The target is an NYN domain-containing protein, and the sequence used here may represent just one domain of it. The site is its N-terminal strand, together with neighbouring loops, strands and a little helix surface. The binder is a 91-residue minibinder.

Target sequence: MIEININQTVAILVDGNNIERSIHNLTQNKNTMINFDTLIPNLLDERGLNRLIYFREGKNISSKLTERLHNHYYGSVIPCHKSADIPLTIKAMQLASKVDTIVILSGDSDYIELVRHLKSEGVRVEIASIPETTSGMLIDECDFYHAITEDDWFELAPQRTQKTQRPKPQKTKKPNRPSNKKS

Starting binder: GEEREIEIILELLLPYAREYLAKKDSVKLTLKAEFIDDDGRLVTVTITVTMIRDDDGHIKLNVDVVSKNNQRLARRLRRRVLEFLERHFQQ

In silico complex, binder last:
Amino acid sequence: MIEININQTVAILVDGNNIERSIHNLTQNKNTMINFDTLIPNLLDERGLNRLIYFREGKNISSKLTERLHNHYYGSVIPCHKSADIPLTIKAMQLASKVDTIVILSGDSDYIELVRHLKSEGVRVEIASIPETTSGMLIDECDFYHAITEDDWFELAPQRTQKTQRPKPQKTKKPNRPSNKKS
Amino acid sequence: GEEREIEIILELLLPYAREYLAKKDSVKLTLKAEFIDDDGRLVTVTITVTMIRDDDGHIKLNVDVVSKNNQRLARRLRRRVLEFLERHFQQ
């Protein structure tokens, strides 16, 4: 027996600065990073990945992040002069007629107008972000909201250096359970 | 055999994939096949084909084949399906 499906495709656009800031604020740990191997399959939900683009202010872009996204998802990291929102918006508008769904990783209310414009062009728009730092208006505007939870990030530990003390606000402490897992 | 049946089905699906790509820049095809191997065991294979038009207009093909029961068959099918599709999308 052979089952056949033709599936929709999704473009995933990441506001790297917003997402990194959101995770760092929530965990109080600058060594916390998104686990894309957990997050991306959940966002796709059986749909095809058209492309993954990670927008990030250009001075301190991790070569390991760039290599991992490229090798695992054929993703790209785009350095931005200052803010990711304009380059991300331009790319989203270029893709709007070419993909079935755009997922934007950001909680920033500045994206509300972009979401409205994309929807008016007939593309489905989903938002993924940390609920605690996400605009409620953005959640209301999108077609579907993905809450990023503690299962979707990990602590990046330096290989050569370790803290020898148990400092108060540290990376080994699990953050408080996000109260917004369901929204 | 089973590989030839999969190629026949892919050949029948290609016009629909091309029609989809005329409107969108990407499409995903998923085929699930079940058959009985030489040992009489039920083997399930999932074949996923993603076709993506890049920014230069070239079609990129990604083929993934998964089987819990027979990983060697899955790797062989992946290569065969990719070679078959590349011939149909020669540039």

All the structures and outcomes below come from a structural model, so they are plausible predictions that no experiment has checked.

At the start, the binder's first strand pairs backbone to backbone with target Met1, Glu3, Asn5 and Asn7, while its first helix covers target Ile2 and Ile4. Each variant is built on and compared with the parent, meaning the best design so far.

The first swap is Thr50Ser in the binder's second strand, where the threonine only grazes target Leu49. The modelled interface is essentially unchanged, and the parent stays. Serine makes no lasting contact with the target, so the missing methyl group probably contributed little.

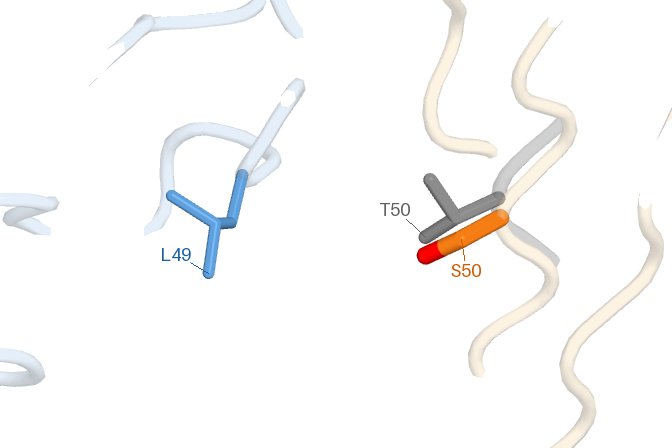
Thr50Ser beside target Leu49, with the old side chain in gray, the new one in orange and target residues in blue. The close-ups each come from a single predicted structure, whose polar contacts are dashed; the description keeps to bonds found in a majority of the models.

Asp25Gly sits in the loop leading into the binder's first strand. The aspartate rests against target Lys98 and shares a backbone hydrogen bond with it. Here the modelled interface improves, and this variant becomes the parent. Glycine just brushes target Asn50 and Arg51, but binder Lys24 gains hydrogen bonds from its backbone to Asn50 and to the backbone of target Ser97. Binder Tyr20 loses its bond to target Asp100, and binder Ser26 lets go of target Thr9. Glycine allows backbone angles that other residues find costly, which may let the turn settle more comfortably.

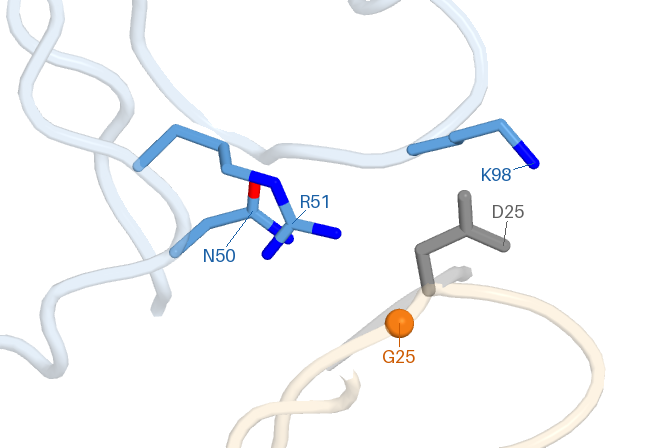
Asp25Gly with target Asn50, Arg51 and Lys98.

Tyr16Glu changes a residue of the binder's first helix that lies against target Ile6. The modelled interface deteriorates sharply, so the swap is dropped. Glutamate still reaches Ile6, and binder Tyr20 and Lys24 both engage target Asp100, though Lys24 loses Ser97. A charged group is a poor cover for isoleucine, and the new polar contacts apparently cannot make up for the lost ring.

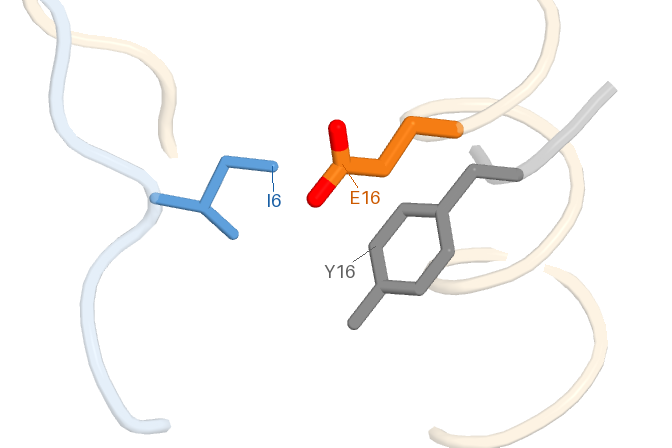
Tyr16Glu next to target Ile6.

Another variant combines Tyr16Phe, at that same contact with target Ile6, with Lys28Tyr in the first strand. Binder Lys28 pairs with the backbone of target Asn7, leans on Asn7 and Gly48, and hydrogen bonds to the backbone of Glu46. The modelled interface deteriorates badly, and neither swap is kept. The model cannot place this binder reliably. Losing the lysine's bond or the tyrosine's hydroxyl could matter, but the two effects cannot be separated.

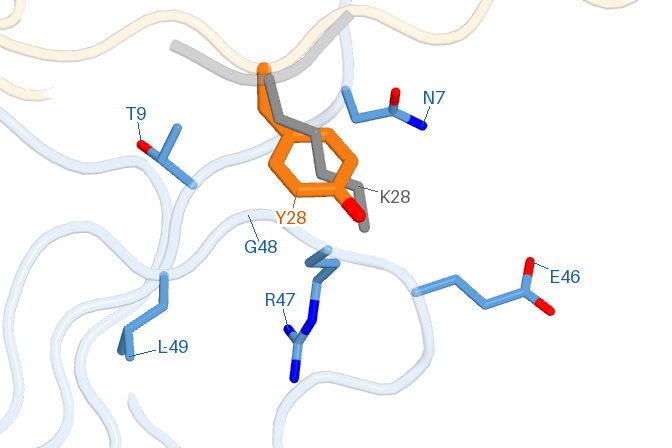
Lys28Tyr among target Asn7, Thr9 and the stretch from Glu46 to Leu49.

Ile52Val shortens a second-strand residue that lightly touches target Leu49, Asn50, Arg51 and Tyr74. The result is a large deterioration of the modelled interface, with no dependable binding position, and the parent stands. Such faint contacts hardly explain this, though the extra carbon may fill space that supports the binder's sheet against the target.

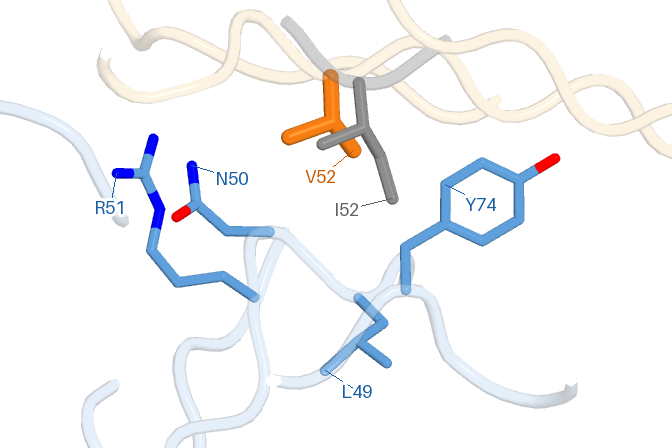
Ile52Val facing target Leu49, Asn50, Arg51 and Tyr74.

Ile6Val and Ser26Lys come together. The binder's own Ile6, in the first helix, skims target Ile2, while its Ser26 sits against target Asn50 and hydrogen bonds to it. The modelled interface deteriorates severely and the pair is discarded. The binder's placement becomes uncertain. A long lysine may not fit where serine did, or valine may leave the helix underpacked.

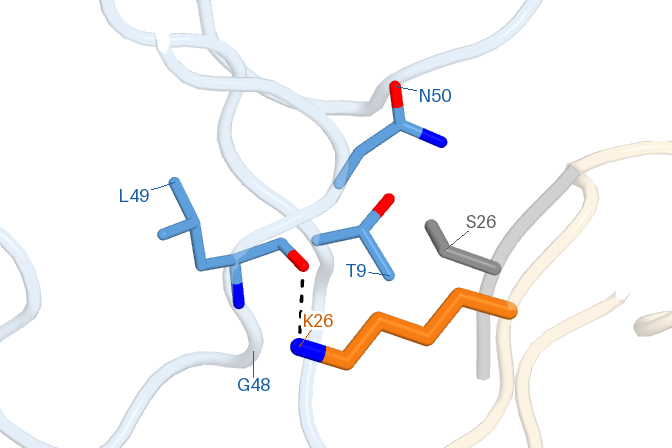
Ser26Lys near target Thr9, Gly48, Leu49 and Asn50.

Next, Glu5Arg alters a helix residue lying on target Ile2, and Leu29Ile alters a strand residue lying on target Ile6. This modelled interface deteriorates by a wide margin, so neither goes forward. Arginine keeps the Ile2 contact, but the new isoleucine only grazes target Asn5 and Ile6. Binder Lys24 trades Ser97 for a salt bridge to target Asp100, and binder Leu31 picks up target Ile4. Looser packing from the beta-branched side chain is a plausible cause, although the charge reversal could also contribute.

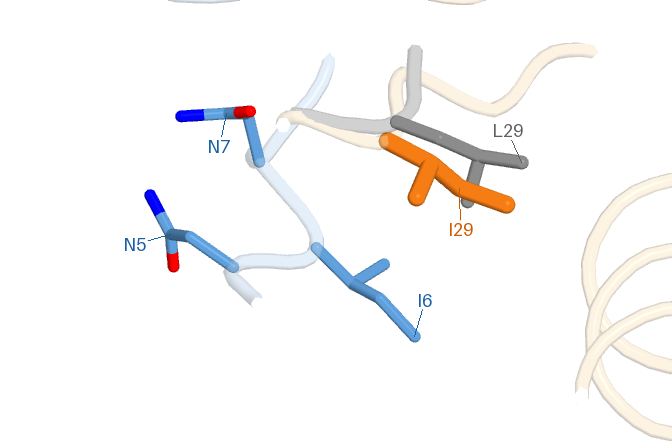
Leu29Ile alongside target Asn5, Ile6 and Asn7.

Glu34Asn lies at the end of the strand pairing, where the glutamate's backbone bonds to target Met1. The modelled interface deteriorates greatly, and glutamate stays. No reliable arrangement of the complex emerges. Asparagine is a weak strand former, so it may fray the end of the pairing.

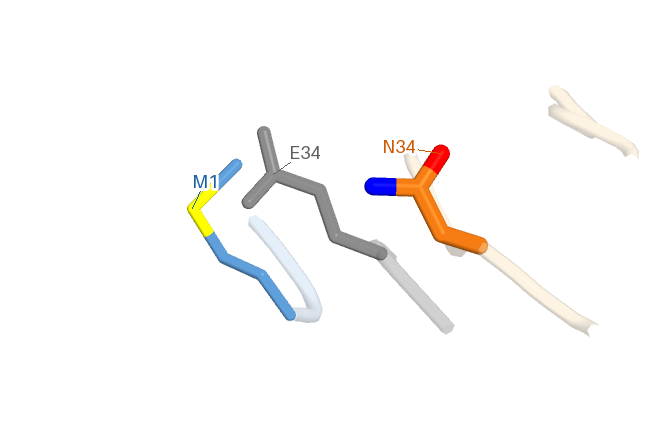
Glu34Asn opposite target Met1.

Glu5Gln and Lys32Gln neutralize two binder charges. Glu5 rests on target Ile2, and Lys32 pairs through its backbone with target Glu3. The modelled interface deteriorates, and the parent is retained. Gln32 keeps the backbone bond, while Gln5 loses steady contact, with binder Ala33 now touching Ile2. The loss at position 5 may be responsible, or the removal of a positive charge near Glu3.

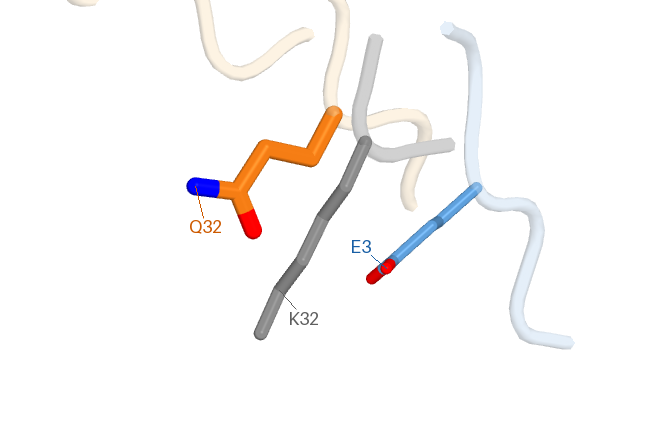
Lys32Gln opposite target Glu3.

In the binder's third strand, Lys60His replaces a lysine that lies against target Tyr74. With this swap the modelled interface improves, giving a new parent that carries Gly25 and His60. Histidine touches the same tyrosine, so the contacts alone do not explain the gain. A compact ring may simply sit better on an aromatic side chain than a flexible lysine does.

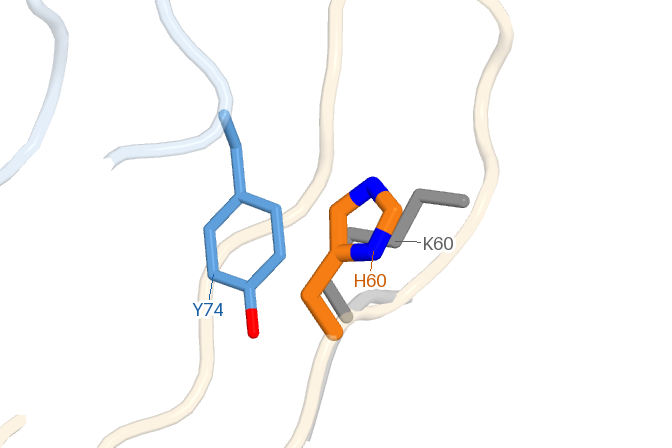
Lys60His against target Tyr74.

Tyr20Glu and Lys24Arg both fall in the first helix. Binder Tyr20 has no steady target contact in this parent, whereas Lys24 bonds to target Asn50 and the Ser97 backbone and lies along Lys98. The modelled interface improves, and both swaps join the parent. Glu20 stays clear of the target. Arg24 keeps the Asn50 bond and Lys98 packing, bonds to the Lys98 backbone in place of Ser97, and forms a salt bridge with target Asp100. Binder Tyr16 also settles against target Ile6. Arginine's guanidinium group suits a spot offering both backbone oxygens and a carboxylate, but neither swap is tested alone, so the credit belongs to the pair.

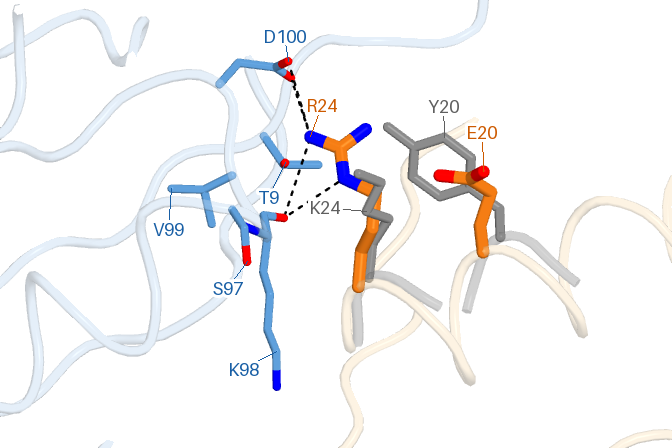
Lys24Arg and Tyr20Glu, with target Thr9 and Ser97 to Asp100.

Ile8Glu puts a charge on a first-helix position that makes no regular contact with the target. The modelled interface holds about level, and the swap is not adopted. Glutamate makes no contact either, consistent with a position facing away from the site.

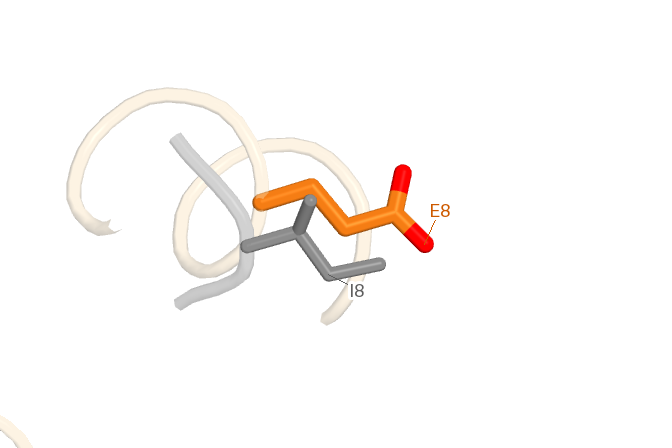
Ile8Glu, with no target residue close enough to be drawn.

Ile6Phe and Ser26Asp revisit the binder's light touch on target Ile2 and its hydrogen bond to target Asn50. The modelled interface deteriorates steeply, and both are rejected. Phenylalanine packs against Ile2, and aspartate keeps the Asn50 bond while adding target Thr9. However, binder Leu31 shifts from target Ile2 to Ile4, binder Ala33 meets Ile2, and binder Asp55 loses its salt bridge to target Lys91. The added bulk or charge may displace the binder, even though each new side chain finds a partner.

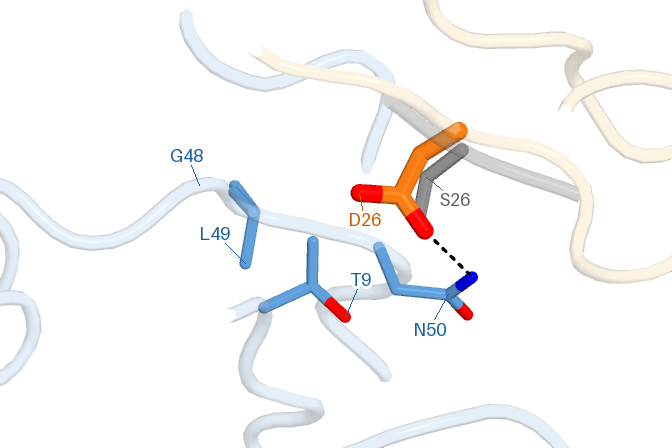
Ser26Asp near target Thr9, Gly48, Leu49 and Asn50.

Asp55Glu lengthens a binder loop residue that forms salt bridges with target Arg51 and Lys91. There is little change in the modelled interface, so aspartate remains. Glutamate keeps both bridges and also lies against Arg51, while binder Thr30 gains a backbone bond to target Asn7. The negative charge seems to serve at either length.

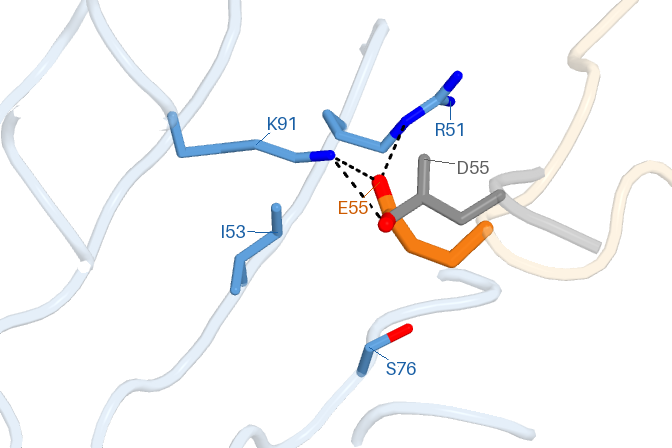
Asp55Glu with target Arg51, Ile53, Ser76 and Lys91.

Ile52Leu returns to the binder position that brushes target Leu49, Asn50, Arg51 and Tyr74. The modelled interface comes out much the same, and the parent keeps isoleucine. Leucine packs against Asn50 and Tyr74. Taken with the valine result, this suggests that side-chain size matters more here than the branching pattern.

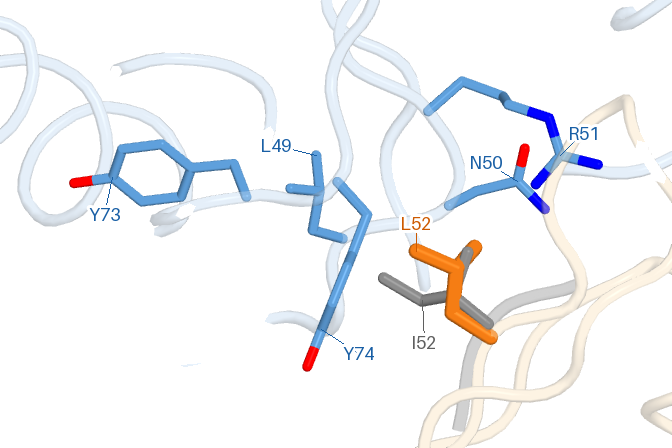
Ile52Leu facing target Leu49, Asn50, Arg51, Tyr73 and Tyr74.

Thr30Tyr is in the middle of the paired strand, where binder Thr30 bonds backbone to backbone with target Asn5 and also hydrogen bonds to Asn7. The modelled interface deteriorates, and threonine is kept. Tyrosine preserves the pairing and lies on Asn5, but the Asn7 bond disappears and binder Leu31 loses target Ile2. Threonine probably holds its hydroxyl at the right distance, which the much longer tyrosine cannot do.

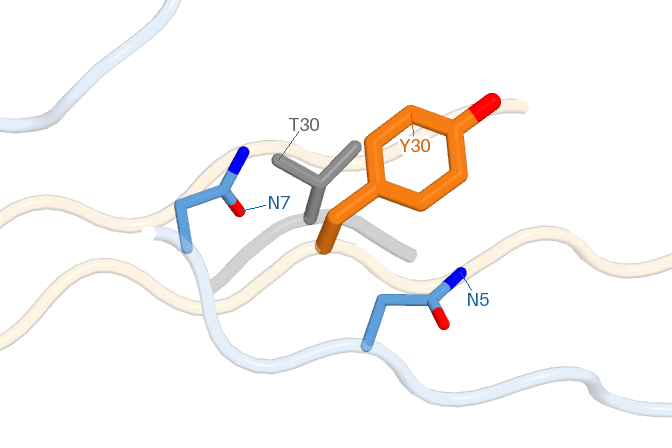
Thr30Tyr across from target Asn5 and Asn7.

Glu34Leu changes the binder residue whose backbone pairs with target Met1. The modelled interface neither improves nor deteriorates appreciably, and the parent stays. Leucine maintains the pairing, and binder Thr30 adds a backbone bond to target Asn7. Charge therefore looks dispensable here, which fits the idea that asparagine's trouble is its backbone preference.

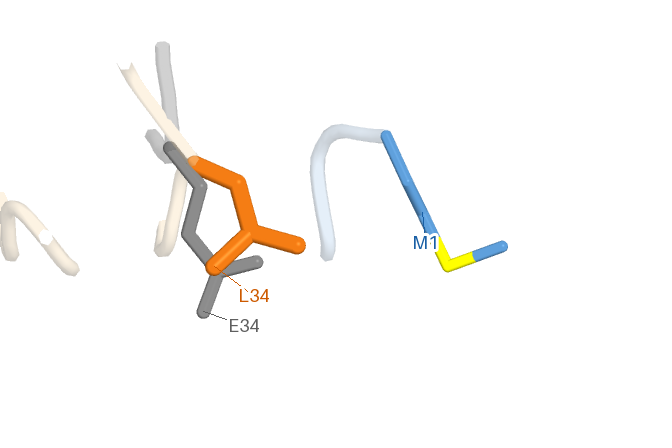
Glu34Leu opposite target Met1.

The best design overall carries Tyr20Glu, Lys24Arg, Asp25Gly and Lys60His. Its modelled interface is confidently predicted and greatly improved over the start.

Final binder: GEEREIEIILELLLPYAREELAKRGSVKLTLKAEFIDDDGRLVTVTITVTMIRDDDGHIHLNVDVVSKNNQRLARRLRRRVLEFLERHFQQ

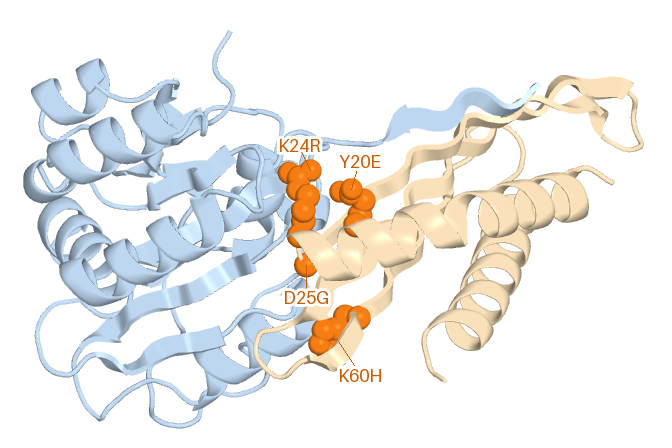
The whole final complex, with the target in pale blue, the binder in pale orange and the side chains that differ from the start as orange spheres.

For this target, the predictions favor a binder strand that pairs with target Met1 through Asn7, using binder positions 28, 30, 32 and 34. A short hydroxyl side chain suits position 30, and either glutamate or leucine serves at 34. Target Ile2, Ile4 and Ile6 take a largely hydrophobic cover from binder Ile9, Leu13, Tyr16, Leu29 and Leu31, with Glu5 at the edge.

Around that core, the predictions favor glycine in the binder's turn at 25 and serine at 26 beside target Asn50. Arg24, introduced with Glu20, engages target Lys98 and Asp100. They also favor an acid at binder position 55 for target Arg51 and Lys91, histidine at 60 against target Tyr74, and isoleucine or leucine at 52.

The swaps to avoid, by these predictions, are glutamate at binder position 16, tyrosine at 30, asparagine at 34 and valine at 52. Changes at 5, 6, 26, 28, 29 and 32 also call for caution, although they are only tested in pairs.